# An antibody against an Aquificota conserved domain protein

The surface this antibody Fv covers takes in a pair of strands, the end of a helix and the adjoining loops of its target, a conserved domain protein from Aquificota. All structures and binding effects here are computed, and none is measured.

Target sequence: MEIKVKYRGKEQVLRFDKEKVTASDILKALGLSSEHAFVAKNGEIASEDEIISPEDSIKVVNAISGG

Starting design: VH: EVQLVESGGGLVQPGGSLRLSCAASGFTLSDYQIHWVRQAPGKGLEWVAYIYASISVLSYADSVKGRFTISADTSKNTAYLQMNSLRAEDTAVYYCARPDEERGRWSGFSYWGQGTLVTVSS VL: DIQMTQSPSSLSASVGDRVTITCRASQSIEYLLAWYQQKPGKAPKLLIYSASSLQSGVPSRFSGSGSGTDFTLTISSLQPEDFATYYCQQVLSVASTFGQGTKVEIK

Folding the sequences together gives this model.
Amino acid sequence: MEIKVKYRGKEQVLRFDKEKVTASDILKALGLSSEHAFVAKNGEIASEDEIISPEDSIKVVNAISGG
Amino acid sequence: EVQLVESGGGLVQPGGSLRLSCAASGFTLSDYQIHWVRQAPGKGLEWVAYIYASISVLSYADSVKGRFTISADTSKNTAYLQMNSLRAEDTAVYYCARPDEERGRWSGFSYWGQGTLVTVSS
Amino acid sequence: DIQMTQSPSSLSASVGDRVTITCRASQSIEYLLAWYQQKPGKAPKLLIYSASSLQSGVPSRFSGSGSGTDFTLTISSLQPEDFATYYCQQVLSVASTFGQGTKVEIK
Repeated sequence: MEIKVKYRGKEQVLRFDKEKVTASDILKALGLSSEHAFVAKNGEIASEDEIISPEDSIKVVNAISGG
Repeated sequence: EVQLVESGGGLVQPGGSLRLSCAASGFTLSDYQIHWVRQAPGKGLEWVAYIYASISVLSYADSVKGRFTISADTSKNTAYLQMNSLRAEDTAVYYCARPDEERGRWSGFSYWGQGTLVTVSS
Repeated sequence: DIQMTQSPSSLSASVGDRVTITCRASQSIEYLLAWYQQKPGKAPKLLIYSASSLQSGVPSRFSGSGSGTDFTLTISSLQPEDFATYYCQQVLSVASTFGQGTKVEIK
């Protein structure tokens, strides 16, 4: 399954050799944690266990840090 | 102590195959991104592929897509790079590398193996 | 695809010199840049991550600056052990790319 993601203005394709891909998997593939980033699926924040499909518009956003 | 040890390099004819191994110790390989980076003699560094085995994600550089296959064997704590249809331009030292766990991907690669030489020559 | 261009390709310097190496990205990578040192026959060694953060065990004479597309590695006072080749790397994309390298040689 190939998922197109946008992160910090860069579009890239992530290839998963499995049927079910979660928002958490997207973050891990980019080397991020849910403490520092989140997935926006079709314009809305996705929970970590939310299922992602190839048709979804996926954007990864860093969490705002107060420091 | 985190260690990465590459093996399997050697001399091979064009069109031939080799399998490289990246044996990991001091950490569970499947829980980290494992990258292959190569360096042709007298040249710079080129990213080749990565695998994150526990989430079944992998990626390849365009120059090796369709010819190289990355995999991992969790029971041996080892990643592999199966290289097929080798060409002269694949001649390089091949390194495996890993980012630091706490800083993630944006920290670059904190751990590198010693490299293994692949020579593709008639 | 993000291309990284280093400048200069090589330079000659004396011990004690201030050395500056630049790296330019073909598009913004914000601060997602690493610098490496490599000596002949050795694996690269991480010096700087996140454009300006010093890796543990790296001497304070090394510093990094920049964001967006233009980045600089500086060695404030070159030491004999600093003669090596230096590489930048963008880590924004999974298919990361390295600069072509800058060789620092003894004058």

Numbering runs sequentially along each chain, not by an antibody scheme. Binder residues are marked heavy or light. Each variant is compared with the template, the best design up to that point.

## The helix, the D17 loop and the R8 loop

Does heavy Y50K raise, lower or preserve predicted binding? It lowers it sharply. Heavy Y50, in CDR-H2, hydrogen-bonds to the backbone of target A29 in the helix, whereas the lysine variant cannot be placed reliably on the target. A flexible, charged chain may be a poor substitute for the rigid ring.

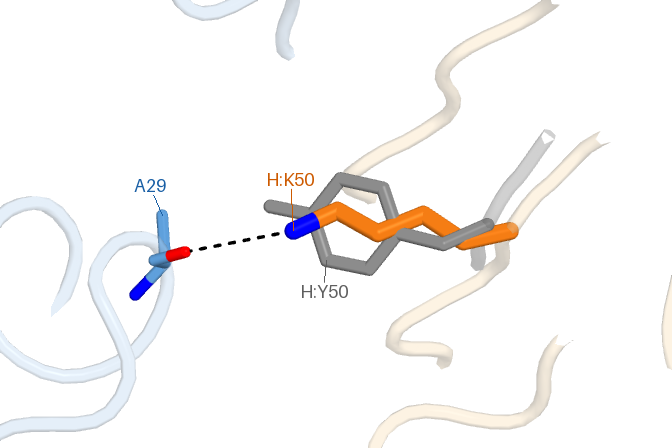
Heavy Y50K near target A29, with the old side chain gray, the new one orange and target residues blue. The close-ups each come from a single predicted structure, whose polar contacts are dashed; the discussion ignores those that don't recur across predictions.

After light L32R, is the binder predicted to attach better? No, far less well. Light L32, in CDR-L1, rests against target R8, and with arginine the binding position becomes uncertain. Putting one positive charge beside another is a plausible cause.

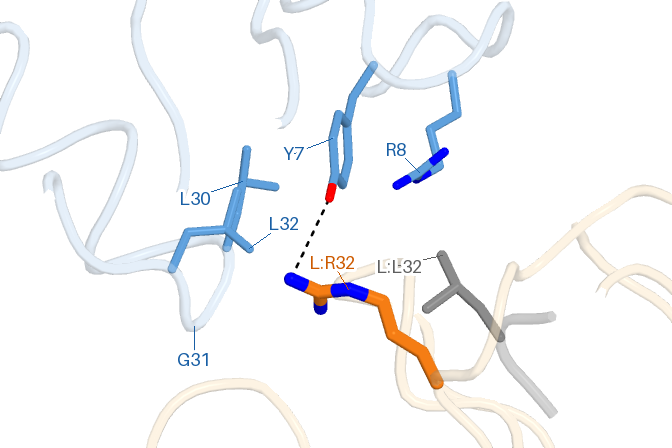
Light L32R with target Y7, R8 and L30 to L32.

True or false: heavy S56R makes a weaker binder in the model? False; predicted binding barely shifts. Heavy S56 lies against target D17 and K18, bonding backbone to backbone with D17. Arginine keeps all this and adds a salt bridge and another hydrogen bond to D17. Exposed charge pairs often gain little over contact with water, which may apply here. Serine stays.

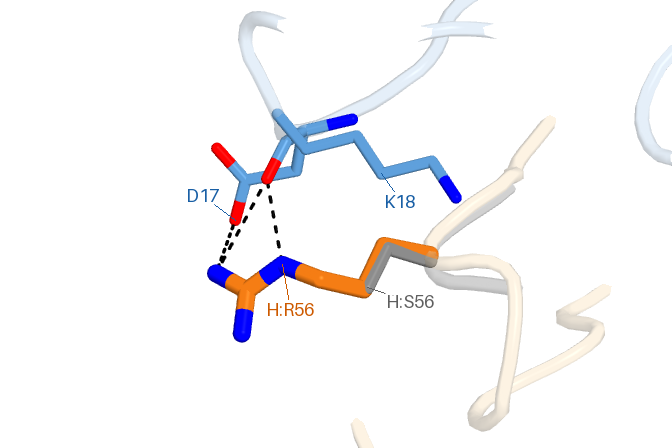
Heavy S56R with target D17 and K18.

Which direction does predicted binding move with light L32W? Steeply downward. Leucine's contact with target R8 gives way to a complex the model cannot settle. Tryptophan is uncharged, so its failure alongside arginine's suggests that this position has limited room.

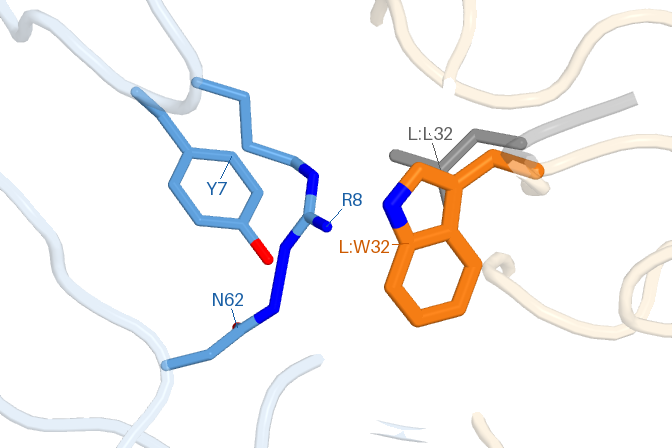
Light L32W with target Y7, R8 and N62.

## CDR-H2 and the loops around it

If we introduce heavy I55N + heavy S56M, should we expect improvement? No, expect a large decline. Heavy I55 nestles against target D25, K28 and A29 while its backbone bonds to K18, and heavy S56 holds the D17 backbone. The variant has no dependable fit. Since position 56 accepts a long arginine, suspicion falls on making position 55 polar, though neither change is isolated.

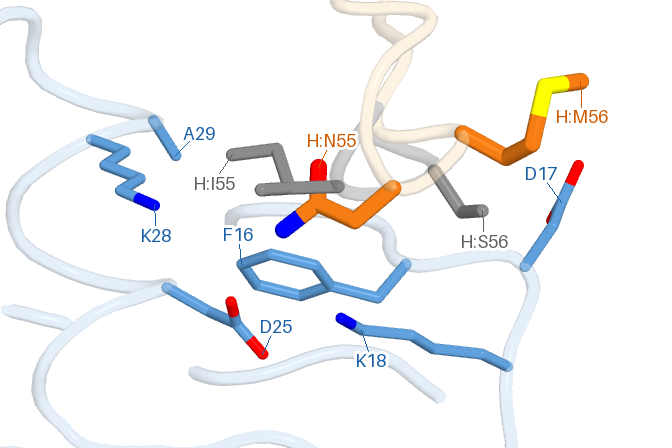
Heavy I55N + heavy S56M laid onto the earlier pose, with target F16 to K18, D25, K28 and A29.

Does heavy S56W + light E30W raise, lower or preserve computed binding? It lowers it greatly, leaving no trustworthy complex. The variant puts a bulky ring beside target D17 and removes the glutamate that forms a salt bridge with target R8. Either crowding or the lost charge could be responsible.

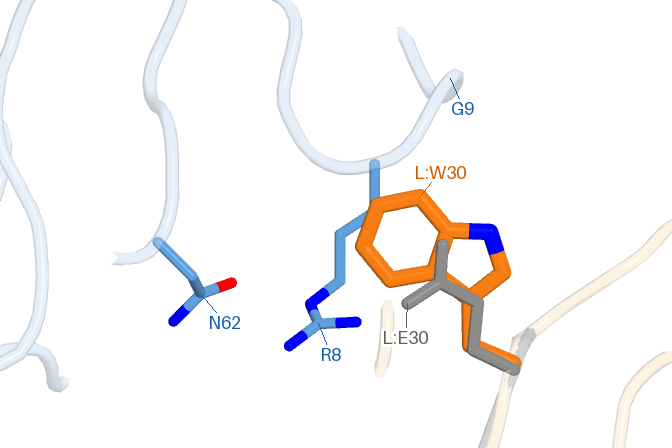
Light E30W, from the variant laid onto the earlier pose, with target R8, G9 and N62.

With heavy Q33Y + heavy L58E, does the modelled binder attach better? No, much less well. Heavy Q33, in CDR-H1, hydrogen-bonds to the backbone of target K28 and A29, while heavy L58 lies along target R15 and bonds to its backbone. Glutamate looks like a natural partner for R15, but the model finds no firm placement, and tyrosine's bulk may be as much to blame.

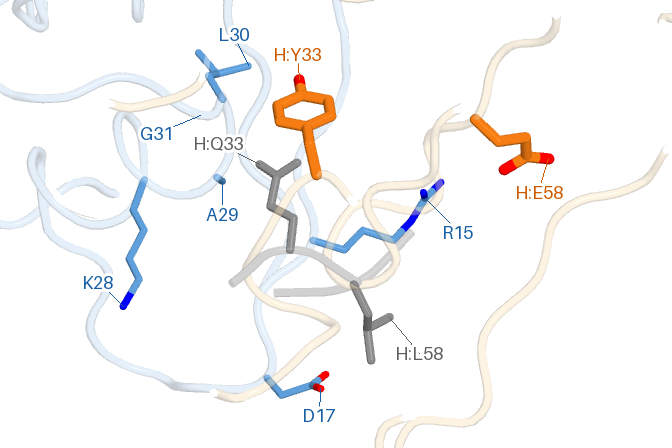
Heavy Q33Y + heavy L58E with target R15, D17 and K28 to G31.

True or false: heavy Q33R + heavy Y50K weakens predicted binding? True, and severely. Both original side chains bond to the target helix's backbone, and their positively charged replacements give no reliable arrangement. Heavy Y50K already does this alone, so we learn little about arginine at position 33.

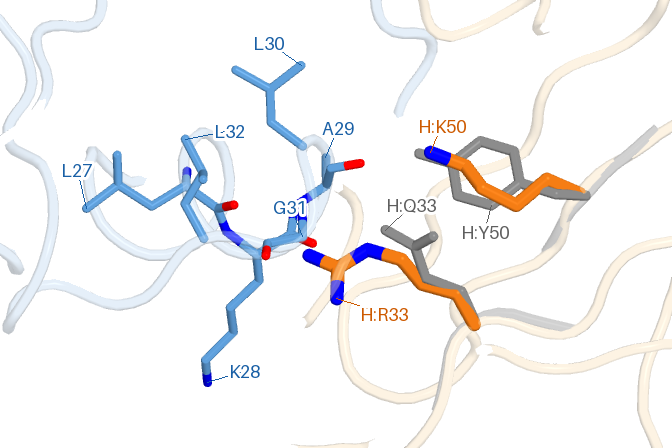
Heavy Q33R + heavy Y50K laid onto the earlier pose, with target L27 to L32.

Which way does computed binding move with heavy L58I + light L92F? Far downward, with the binder's position unresolved. Light L92, in CDR-L3, fits against target Y7, R8 and K10, where a ring may be too large. Isoleucine branches close to the backbone and could instead disturb heavy L58's pairing with target R15.

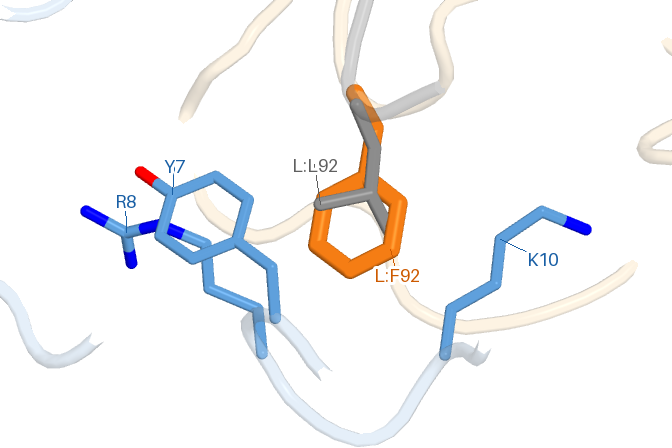
Light L92F with target Y7, R8 and K10.

Should we expect heavy Y52W + light L92Y to improve the binder? No, expect a steep decline. Heavy Y52 leans on target K28, and light L92 on the Y7 to K10 stretch. Enlarging both leaves no credible complex. A ring at light 92 again accompanies a loss, which hints at crowding without proving it.

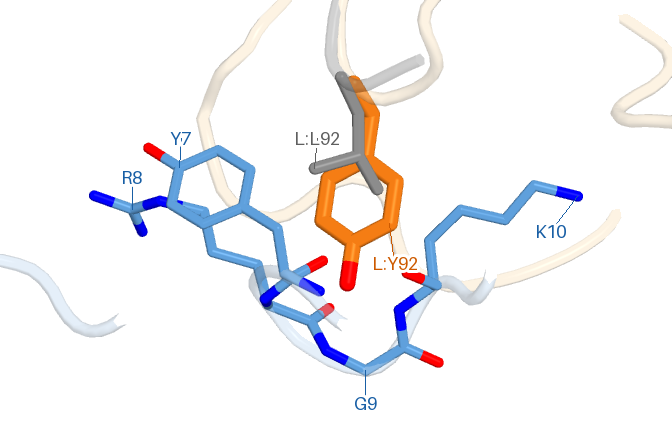
Light L92Y, from the variant laid onto the earlier pose, with target Y7 to K10.

## The helix end and CDR-L3

Does heavy Q33H + heavy W106F raise, lower or preserve predicted binding? It raises it greatly. Histidine keeps glutamine's hydrogen bond to the target A29 backbone, gives up the one to K28, and rests its ring on A29. In CDR-H3, tryptophan only grazes target G31, whereas phenylalanine settles against Y7, L30 and L32. The smaller ring seems to suit this nonpolar patch, though the credit belongs to the pair.

The gain comes even though heavy Y50 loses its hydrogen bond, so that bond alone may not explain the earlier cost of lysine. Light L32 and light S93 also loosen from target R8 and K10, respectively. This variant becomes the template.

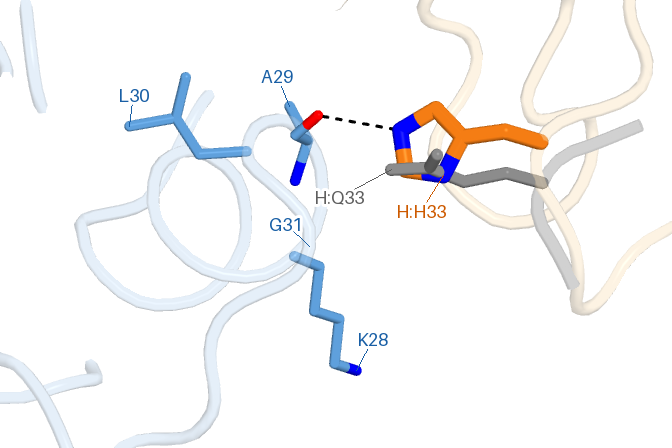
Heavy Q33H with target K28 to G31.

After light S93Q + light V94H, is the binder predicted to attach better? No, far less well, and its placement becomes unreliable. Light S93 only brushes target K10 and Q12, but light V94 touches target L30 and bonds through its backbone to Q12. Swapping that compact nonpolar group for a polar ring is the likelier culprit, although it is not tested alone.

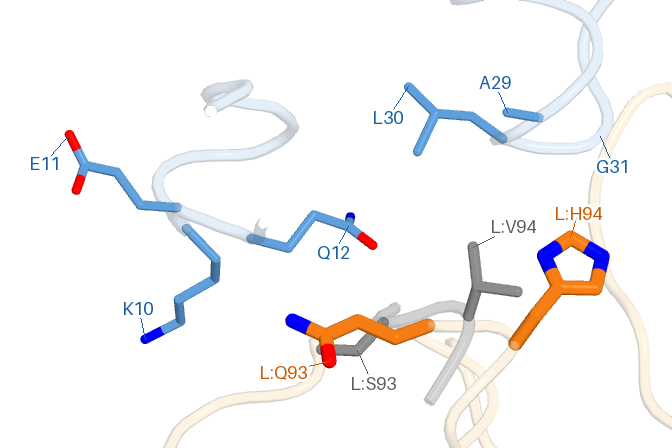
Light S93Q + light V94H with target K10 to Q12 and A29 to G31.

True or false: light S93L makes a weaker binder in the model? False, it becomes a stronger one. Leucine lies against target Q12, which serine scarcely reaches, and light Q27 now meets target K10. The longer side chain probably fills unused space along the strand. The change joins the template.

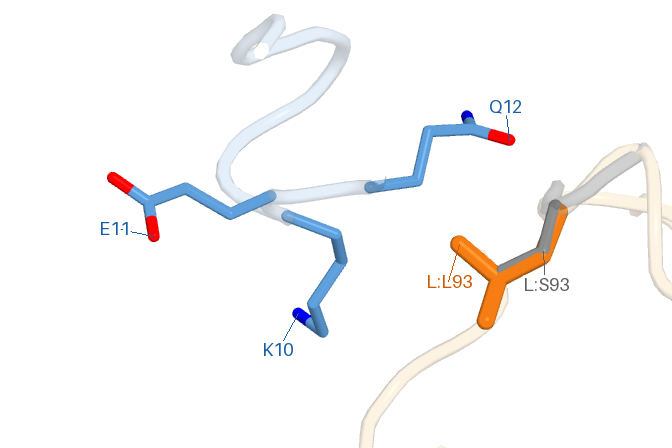
Light S93L with target K10, E11 and Q12.

Which direction does predicted binding move with heavy R105G? Nowhere; it stays about flat. The arginine, in CDR-H3, touches target L30 and G31 and hydrogen-bonds to the L30 backbone. Glycine instead bonds backbone to backbone with G31, while light Y31 gains contact with target R8. These gains may offset the missing side chain. The template keeps arginine.

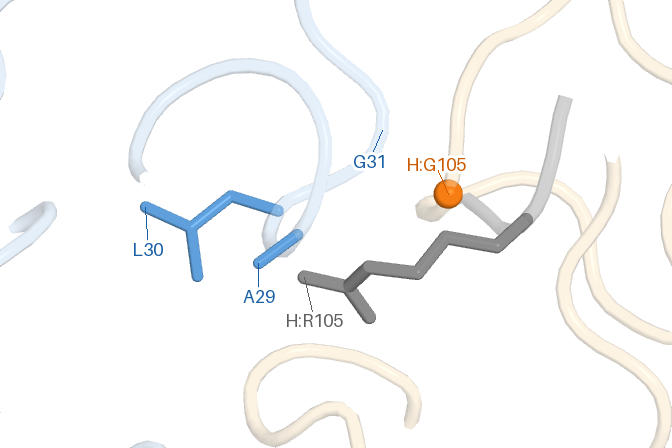
Heavy R105G with target A29, L30 and G31.

## The strands and neighboring loops

If we introduce heavy V57H, should we expect improvement? No, expect a decline. Heavy V57 sits among target L14, F16 and A29. Histidine keeps those neighbors and adds a hydrogen bond to the target R15 backbone, but light L92 loses touch with target Y7. A larger, polar ring in this nonpolar spot may nudge the binder out of position.

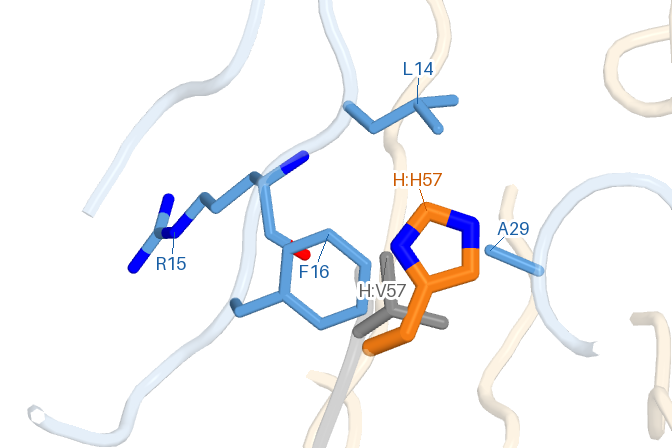
Heavy V57H with target L14, R15, F16 and A29.

Does heavy V57A + light L93D raise, lower or preserve computed binding? It raises it. Alanine retains only target F16 among valine's neighbors. Aspartate keeps leucine's contact with target Q12 and adds a salt bridge to K10. Elsewhere, heavy I55 regains its backbone bond to target K18, heavy L58 reaches D17 and heavy F106 closes on L30, while heavy R105 leaves G31. Charge pairing, a closer seating of CDR-H2, or both could explain the gain. The template takes both changes.

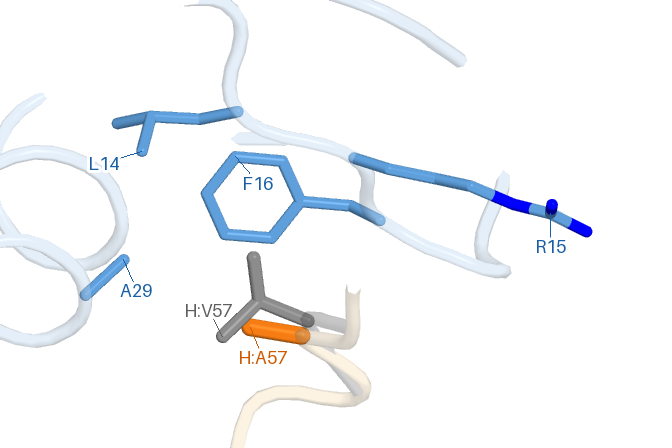
Heavy V57A with target L14, R15, F16 and A29.

With light L92V + light D93T, does the modelled binder attach better? No, less well. Valine still touches target K10 but falls short of Y7 and R8. Threonine stays against target Q12 but gives up the K10 salt bridge. A new hydrogen bond from light Q27 to K10 apparently cannot make up for the combined losses.

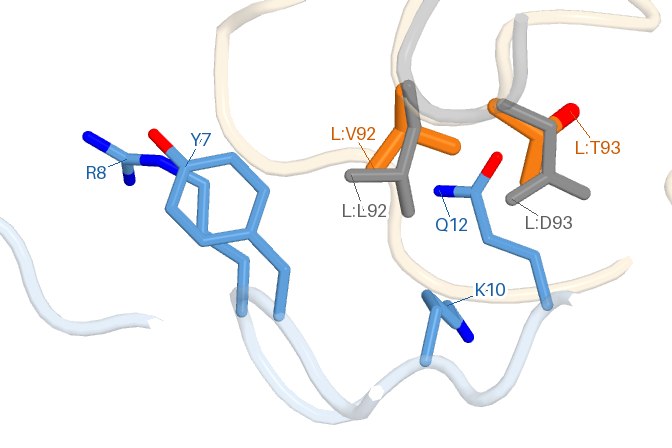
Light L92V + light D93T with target Y7, R8, K10 and Q12.

True or false: heavy R105H + light L32V weakens predicted binding? False; it hardly moves. Histidine drops arginine's bond to target L30 and only skims G31, L32 and G66. Valine makes proper contact with target R8, which leucine by now just brushes. Heavy H33 gains a bond to the target K28 backbone, and heavy F106 trades its packing against Y7, L30 and G31 for a backbone bond to G31. Gains and losses seem to cancel, and the template stands.

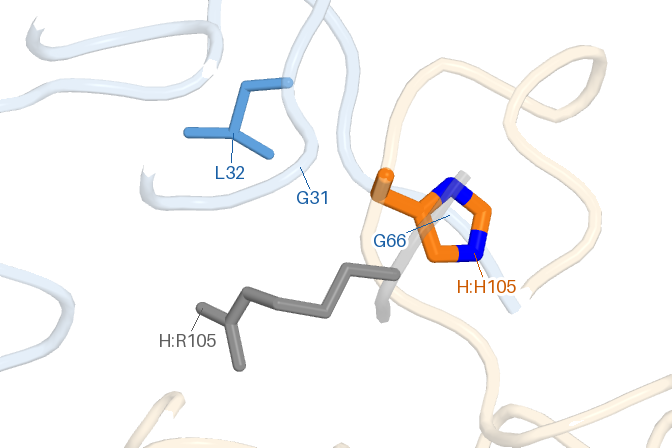
Heavy R105H with target G31, L32 and G66, the old binder laid onto the new pose.

## What this target wants

The best design carries heavy Q33H + heavy V57A + heavy W106F + light S93D. It is predicted to bind far better than the starting design, and the model is confident of its interface.

Final design: VH: EVQLVESGGGLVQPGGSLRLSCAASGFTLSDYHIHWVRQAPGKGLEWVAYIYASISALSYADSVKGRFTISADTSKNTAYLQMNSLRAEDTAVYYCARPDEERGRFSGFSYWGQGTLVTVSS VL: DIQMTQSPSSLSASVGDRVTITCRASQSIEYLLAWYQQKPGKAPKLLIYSASSLQSGVPSRFSGSGSGTDFTLTISSLQPEDFATYYCQQVLDVASTFGQGTKVEIK

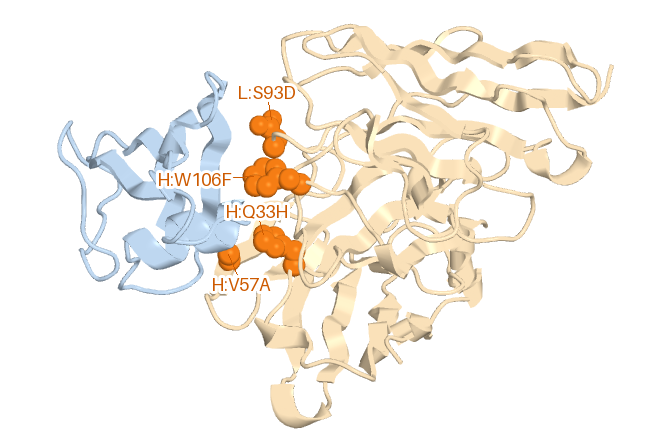
The final complex, with the target pale blue, the binder pale orange and side chains that differ from the start as orange spheres.

Around the helix end, the predictions favor modest rings used together: heavy H33 on target A29, and heavy F106 against target Y7, L30 and L32. Keep heavy Y50, or at least avoid lysine there. Heavy 105 appears more forgiving.

In CDR-H2, the favored arrangement pairs the backbones of heavy I55, S56 and L58 with target K18, D17 and R15, while heavy I55 and Y52 cover K28. Heavy 57 prefers a small nonpolar side chain to histidine.

On the light chain, the models favor acids facing the target's bases, light E30 at R8 and light D93 at K10, although leucine at 93 also improves on serine. Light Y31 bonds to R8. Medium-sized nonpolar side chains suit light 32, 92 and 94, with leucine the best supported at 92. Avoid arginine or tryptophan at light 32, and be wary of rings at light 92 and 94, where the evidence comes only from paired changes. An added hydrogen bond or salt bridge does not by itself promise better predicted binding.